# A helical minibinder against a phage protein

## The starting design

The starting design is a 94-residue minibinder that lays its second and third helices against a phage protein. All structures and effects on binding described here come from computation, not experiment.

Target sequence: MNQLLPQEVVDQIMREEQHFAAAPQAFFEVWKRGVEIAGPQWFGDGTREGLNQAKSKWDLRPDMLRANDALGVLSSGERMFLSAMFSFYNAREGGAMLKRCHFQGLSDFDGLDLQRRQVIADLLLNYSGW

Starting binder: DLEELMKKIDRAIEIFEELAEEDFDDENSSEFAIFLKKNARRYLKRLRKIKKELEDLKDGEDEQELENAMKRARNILRRAARILIIVELFKASQ

Predicted complex (target, then binder):
């Protein structure tokens, strides 16, 4: 027992599985925070009421058609954050949106404030497929 | 691609059904043995759920939702495979 599965390894395995069991709900809570920051108009039915009543991430799906129109009117930080969020829903289209923001890698998030950085990091930690 | 994924899910379900019924612990089993049994059952439930989701989506028109469900399925299989390895190591140590 101890030689094959030291207690430190056992403890690590248990902590990791607890994280992954909770990750879907944690992702949804972080997603809601992201929608609050980016604006409800890009997600779900596009309304504040829709955000407040959302019961799962599927109630707050990115509206890809509306977002395409928005990239020309948003600030660079707003565009990059919105595009990063969308990439968790549709990697191909979100990646294309990021490329239009001149995003080449994770270090390009250096222009985002702490709040937006925290959302992106927490989405990544809790993502296991949309 | 989807057909191959569904075959892997079916095989994993078969394996985890056997694990969920195995008695590799008793009343005095370690906390870890209890943890492993609990998680084998959890992954069986998740595998069954994602299989049904994929079956419901495969003939539909929502390609994005199917692609998303396939991503979730691959993640579930990866983690299930890890748990299987750990269970085999635990059993070998008994």
């Amino acid at each position: 027992m101890n030689q094959l599965l030291p207690q430190e390894v056992v403890d690590q395995i248990m902590r990791e599985e607890q994280h992954f069991a909770a990750a879907p709900q944690a992702f949804f809570e972080v997603w809601k925070r992201g929608v609050e920051i980016a604006g409800p108009q890009w997600f779900g039915d596009g309304t504040r009421e829709g955000l407040n009543q959302a019961k799962s991430k599927w109630d707050l799906r990115p509206d890809m058609l509306r977002a395409n129109d928005a990239l020309g009117v948003l600030s660079s930080g707003e565009r990059m954050f919105l595009s990063a969020m969308f990439s968790f829903y549709n990697a191909r289209e979100g990646g294309a949106m990021l490329k239009r923001c001149h995003f080449q890698g994770l270090s390009d998030f250096d222009g985002l404030d702490l709040q937006r950085r925290q959302v992106i990091a927490d989405l990544l930690l809790n993502y296991s497929g949309w | 691609d989807l057909e191959e994924l569904m075959k892997k899910i079916d095989r994993a379900i078969e394996i985890f059904e056997e694990l969920a019924e195995e008695d590799f612990d008793d009343e005095n089993s370690s906390e870890f043995a209890i943890f492993l049994k609990k998680n084998a059952r959890r992954y069986l439930k998740r595998l069954r759920k994602i299989k049904k989701e994929l079956e419901d989506l495969k003939d539909g028109e929502d390609e994005q939702e199917l692609e998303n469900a396939m991503k979730r399925a691959r993640n579930i299989l990866r983690r299930a495979a890890r748990i299987l390895i750990i269970v085999e190591l635990f059993k070998a140590s008994q």

On binder helix 2, Phe32 covers a hydrophobic patch formed by target Leu5, Val10, Ile13 and Met14, with Phe35 alongside. Binder Arg42 and Tyr43 make polar contacts with target Glu17. Helix 3 begins near target Trp58, Arg61 and Tyr89, passes the target's C-terminal loop (Ser128 to Trp130), and ends at the hydrophobic patch. Each mutant is built from and compared with the best design so far, called the parent.

## Helix 3 and the target's loops

The first mutant combines Phe24Ile, Arg46Glu and Glu65Asp. Of the original residues, only Glu65 has steady contacts: hydrogen bonds to target Trp58 and Tyr89, and a salt bridge to target Arg61. The calculation favors this mutant, and it becomes the parent. The shorter Asp65 keeps only the salt bridge, while binder Asn68 gains a hydrogen bond to the backbone of target Tyr89. That bond may help, but no single change can be credited.

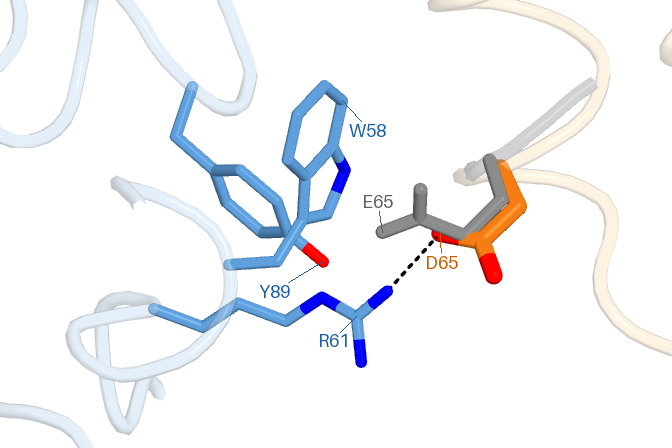
Glu65Asp beside target Trp58, Arg61 and Tyr89, with the old side chain gray, the new one orange and target residues blue. Throughout, dashed lines are the polar contacts of just the one model drawn; the text follows the consensus of the predictions, so the two can differ.

Arg72Ser and Asn75Gln face the C-terminal loop. Arg72 lies against target Gly129 and Trp130, hydrogen-bonding to the latter's backbone, and Asn75 bonds to the backbone of target Ser128. By the model, the mutant is less likely to bind. Ser72 only grazes the loop, and Gln75 touches target Ser128 without bonding to it. The lost backbone bonds probably outweigh the contacts that binder Asp65 gains with target Trp58 and Tyr89.

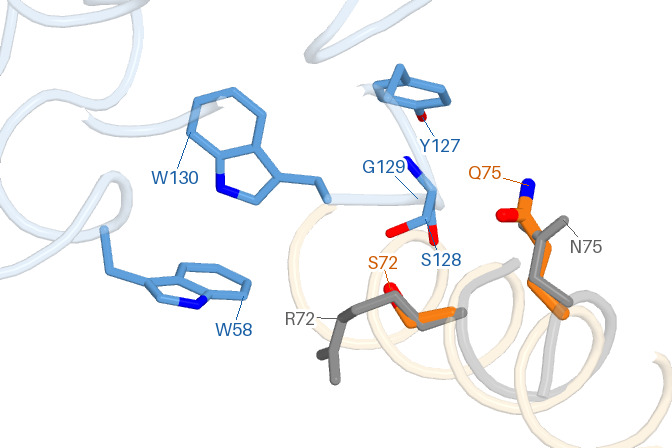
Arg72Ser and Asn75Gln near target Ser128, Gly129 and Trp130.

Asn68Tyr replaces a residue touching target Tyr89 and Trp130, and Ile83His one resting on target Glu17. The pair is strongly disfavored by the calculation. Tyr68 keeps the backbone bond and reaches target Trp58, but His83 makes no lasting contact, and binder Gln64 loses its hydrogen bonds to target Tyr89 and Asn90. The bulky tyrosine may be displacing that neighbor.

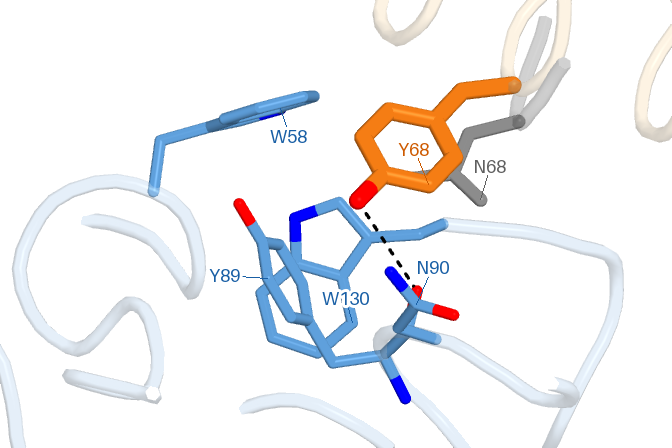
Asn68Tyr among target Trp58, Tyr89, Asn90 and Trp130.

Next, Arg72Trp alters the arginine on the C-terminal loop, and Leu89Tyr the leucine on target Leu5. The model makes binding much less likely. Trp72 meets target Pro24, Ser128 and Gly129 but leaves Trp130, and the binder's new tyrosine lies on target Leu4. Aromatic bulk at position 72 may be a poor substitute for the backbone bond, though either change could be responsible.

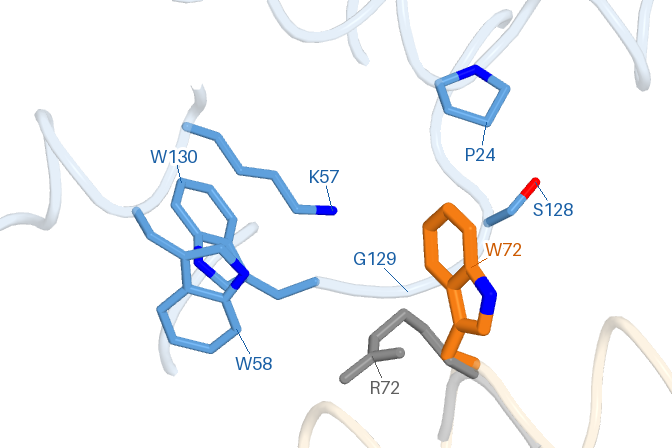
Arg72Trp with target Pro24, Ser128, Gly129 and Trp130.

## The hydrophobic patch and Glu17

Asn39His comes with Ile86Leu. In the parent, Asn39 just brushes target Glu17 and Ile86 sits on target Ile13. This mutant is disfavored by the calculation. His39 settles against Glu17 and Leu86 retains Ile13, but binder Phe32 loses its own contact with Ile13. These small differences do not clearly explain the result.

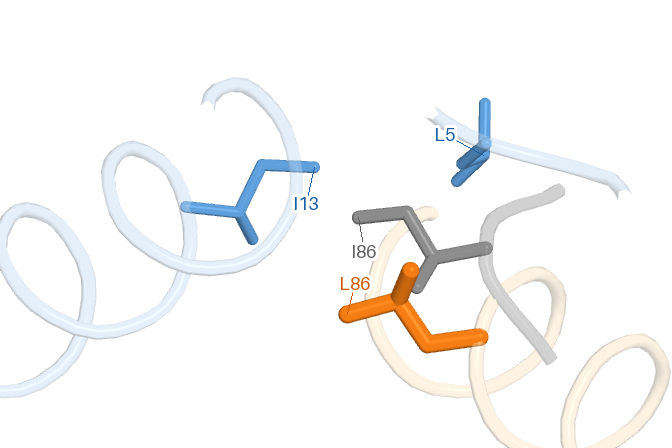
Ile86Leu near target Leu5 and Ile13.

Ile86Leu appears again, now with Asp62Met and Lys91Tyr, at positions lacking steady target contact. The model finds the combination less likely to bind. Leu86 spans target Val10 and Ile13, while Met62 and Tyr91 stay out of the interface. Binder Glu31 leaves target Met14, and Phe32 again leaves Ile13. The cost could lie there or in replacing the charged residues.

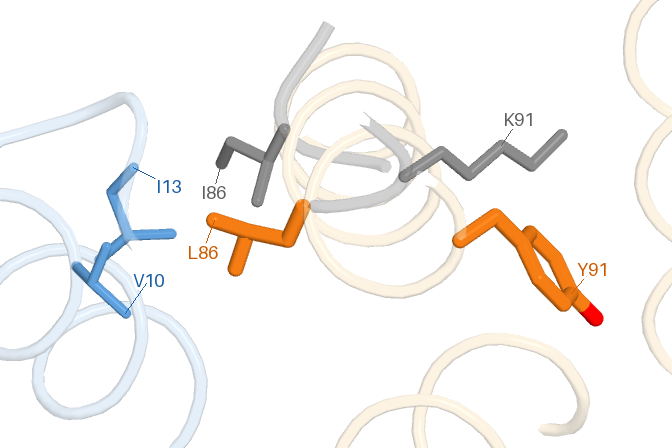
Ile86Leu and Lys91Tyr, shown with target Val10 and Ile13.

Phe35Leu and Ile86Thr change the ring lying on target Met14 and Glu17 and the isoleucine on target Ile13. Here the calculation is strongly unfavorable. Leu35 reaches only Met14, and the small, polar Thr86 scarcely meets Ile13. Together they probably bury less of the target's nonpolar surface.

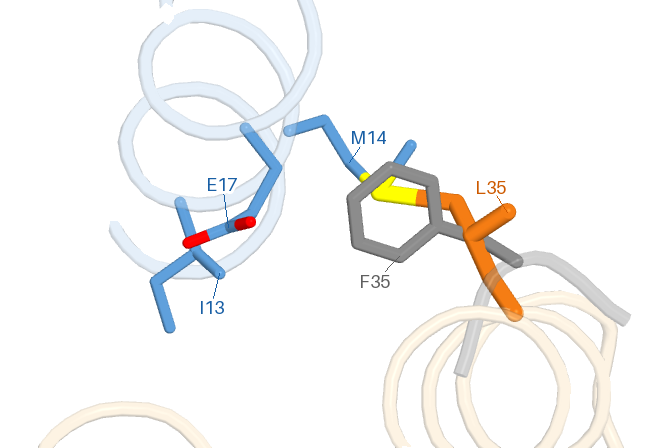
Phe35Leu beside target Ile13, Met14 and Glu17.

Another mutant carries Phe32Ala, Gln64Val and Lys71Phe. Phe32 covers the patch, Gln64 bonds to target Tyr89 and Asn90, and Lys71 skims target Ala91 and the C-terminal loop. Binding becomes far less likely, by the model. None of the new residues holds a contact, the binder shifts, and its Asp65 loses the salt bridge to target Arg61. Removing anchors at both ends of the interface is a plausible cause.

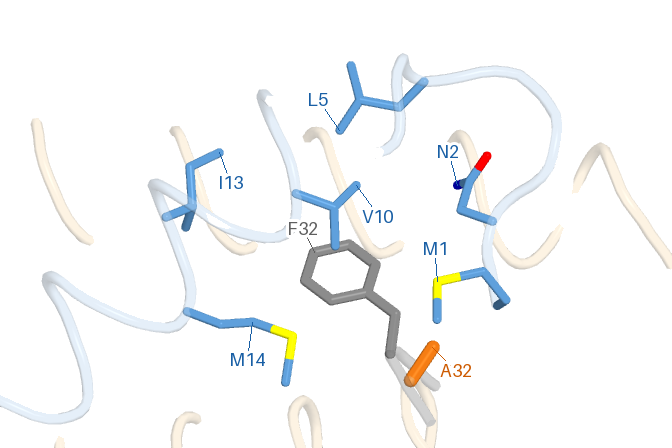
Phe32Ala at target Leu5, Val10, Ile13 and Met14.

Phe32Leu changes the same ring, while Arg42Leu replaces an arginine that pairs with target Glu17 and touches target Ala21. The calculation strongly disfavors the mutant. Leu32 makes only glancing contact with target Leu5 and Val10, and Leu42 has no steady partner. Leucine seems too small to cover the patch, although the missing salt bridge may matter as much.

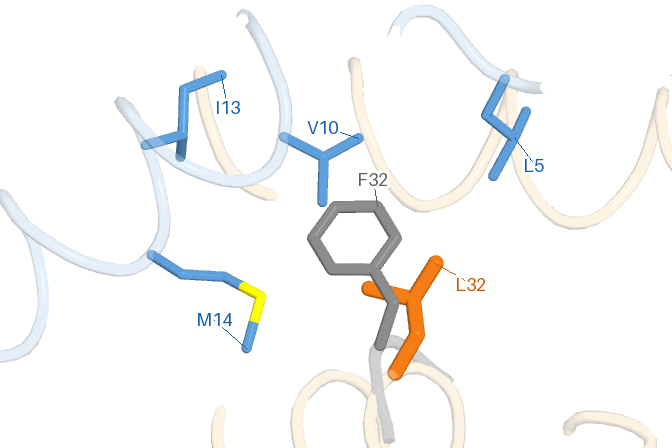
Phe32Leu facing target Leu5, Val10, Ile13 and Met14.

Phe32Met and Phe35Val replace both rings that meet at target Met14. In the model, this design is much less likely to bind. Met32 holds only target Val10, Val35 hardly reaches Met14, and binder Glu31 loses Met14 too. Hydrophobic character alone appears insufficient without the breadth of the rings.

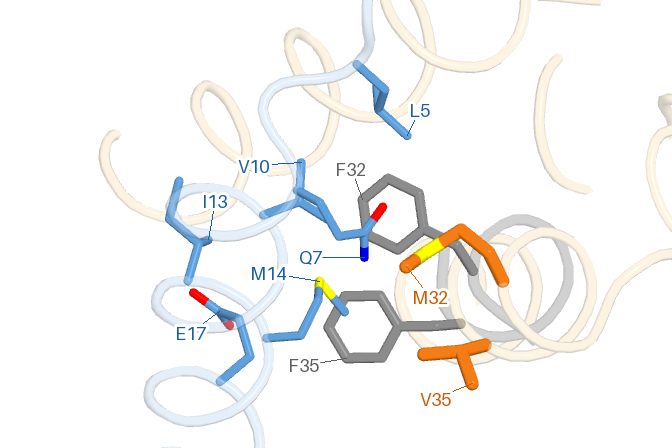
Phe32Met and Phe35Val near target Val10, Ile13, Met14 and Glu17.

Tyr43Ile, at a tyrosine that hydrogen-bonds to target Glu17, is paired with Ile86Leu over target Ile13. The calculation favors the pair, and both changes carry forward. Ile43 only skims Glu17, but binder Asn39 now rests against it, binder Phe35 adds target Gln18, and Leu86 covers target Val10 and Ile13. This repacking may compensate for the lost hydrogen bond. Since Ile86Leu also occurs in two disfavored mutants, its accompanying changes evidently matter.

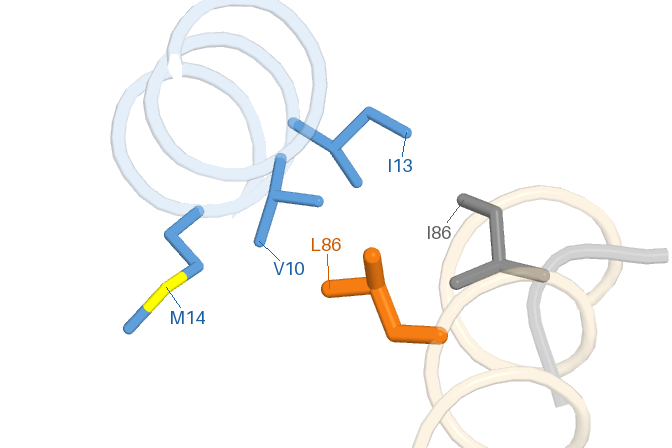
Ile86Leu with target Val10, Ile13 and Met14.

## The binder's arginines and the end of helix 3

Arg42Phe, Asn68Glu and Arg82Lys are made together. In this parent, Arg42 touches target Ala21, Asn68 bonds to the backbone of target Tyr89, and Arg82 forms a salt bridge with target Glu16. The mutant is heavily disfavored by the calculation. It cannot be placed reliably on the target, so its contacts are unknown. A more negative binder face may suit the acidic target helix poorly.

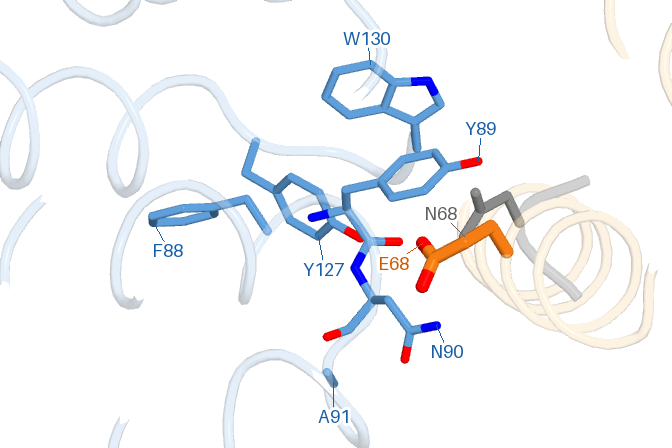
Asn68Glu, shown with target Tyr89, Asn90 and Trp130.

Phe32Ile and Arg72Gln change the ring now on target Val10 and Met14 and the arginine on target Gly129 and Trp130. The model rates binding as less likely. Gln72 preserves the loop contacts, backbone bond included, whereas Ile32 touches target Leu5 and Val10 but gives up Met14. That loss is a possible cause, though the arginine's charge and length also go.

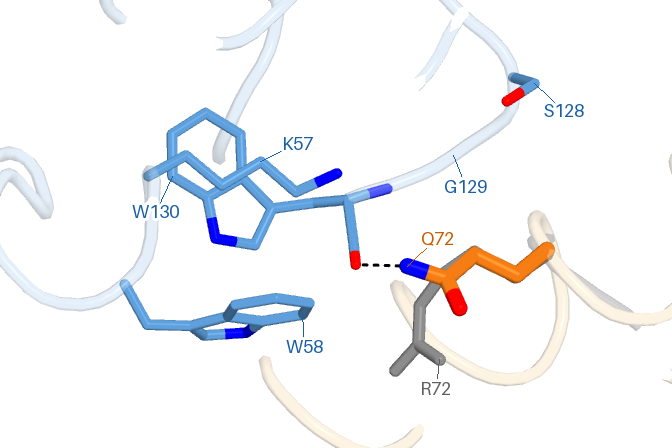
Arg72Gln near target Trp58, Gly129 and Trp130.

Asn39Ala and Leu89Val shorten a residue resting on target Glu17 and another that lightly touches target Gln3, Leu4 and Val10. This mutant is more likely to bind, by the model, and becomes the parent. Ala39 only brushes Glu17, Val89 sits on target Leu5, and binder Arg72 regains target Trp58. The added packing may outweigh both Arg72's approach to the like-charged target Lys57 and a lost salt bridge between binder Glu67 and target Arg92.

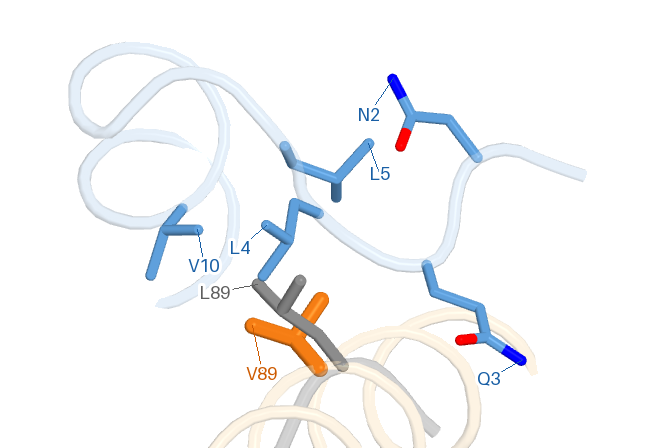
Leu89Val beside target Gln3, Leu4, Leu5 and Val10.

Arg42Gln and Arg79Trp replace arginines that both form salt bridges with target Glu17 and that touch target Ala21 and Phe20, respectively. The calculation strongly disfavors the result and finds no dependable placement for the binder. Leaving Glu17 without these positive partners is a likely reason.

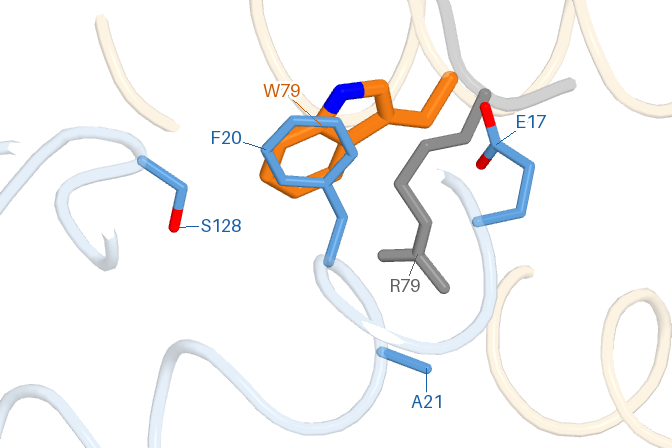
Arg79Trp, shown with target Glu17, Phe20 and Ala21.

Ala39Gly and Leu86Met alter the alanine near target Glu17 and the leucine on target Val10 and Ile13. By the model, binding is far less likely. Met86 extends to target Leu5, but Gly39 has no stable contact, binder Ile83 leaves Glu17, and binder Arg72 leaves target Trp58. Glycine may loosen helix 2, although its effect cannot be separated from the methionine's.

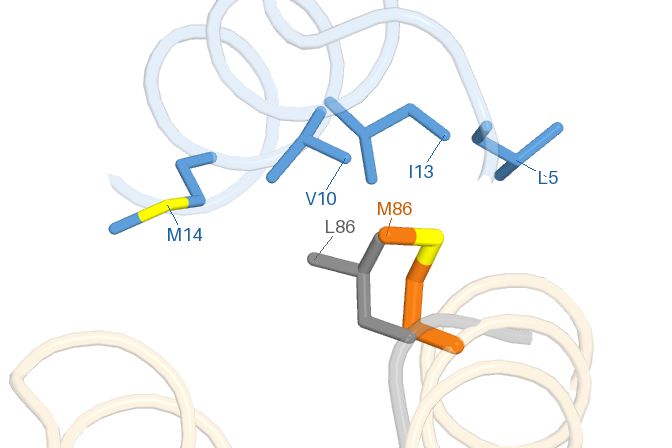
Leu86Met among target Leu5, Val10, Ile13 and Met14.

## The whole interface

The best design carries Phe24Ile, Asn39Ala, Tyr43Ile, Arg46Glu, Glu65Asp, Ile86Leu and Leu89Val. The model finds it far more likely to bind than the starting design and predicts its interface with confidence.

Final binder: DLEELMKKIDRAIEIFEELAEEDIDDENSSEFAIFLKKAARRILKELRKIKKELEDLKDGEDEQDLENAMKRARNILRRAARILILVEVFKASQ

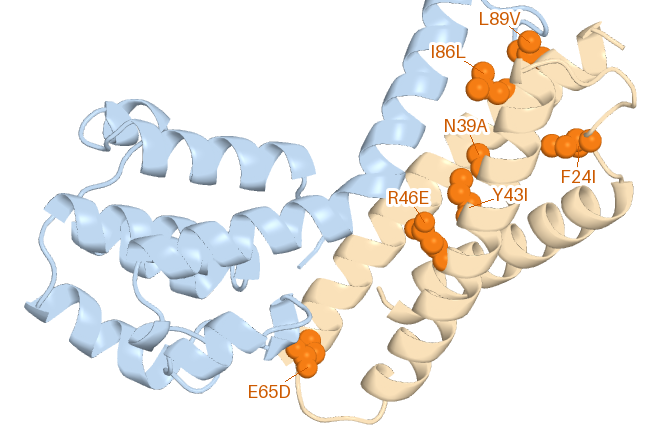
The final complex, with the target pale blue, the binder pale orange and side chains that differ from the start as orange spheres.

The predictions favor a binder that covers the hydrophobic patch with phenylalanines at positions 32 and 35, supported by aliphatic residues at 86 and 89. Along the acidic target helix, they favor arginines at 42 and 79 for target Glu17 and at 82 for target Glu16, with binder Ile83 packed alongside. At the target's loops, they favor hydrogen-bonding side chains: binder Gln64 and Asn68 for the backbone of target Tyr89, and binder Arg72 for that of target Trp130. An acidic residue at 65 pairs with target Arg61, while positions 39 and 43 accept alanine and isoleucine.

The calculation disfavors mutants that shrink the interface phenylalanines, remove the arginines facing Glu17, put aromatic rings at 68 or 72, or place glycine at 39. Every mutant combines several changes, so these preferences are inferred from combinations and none is established for a single residue.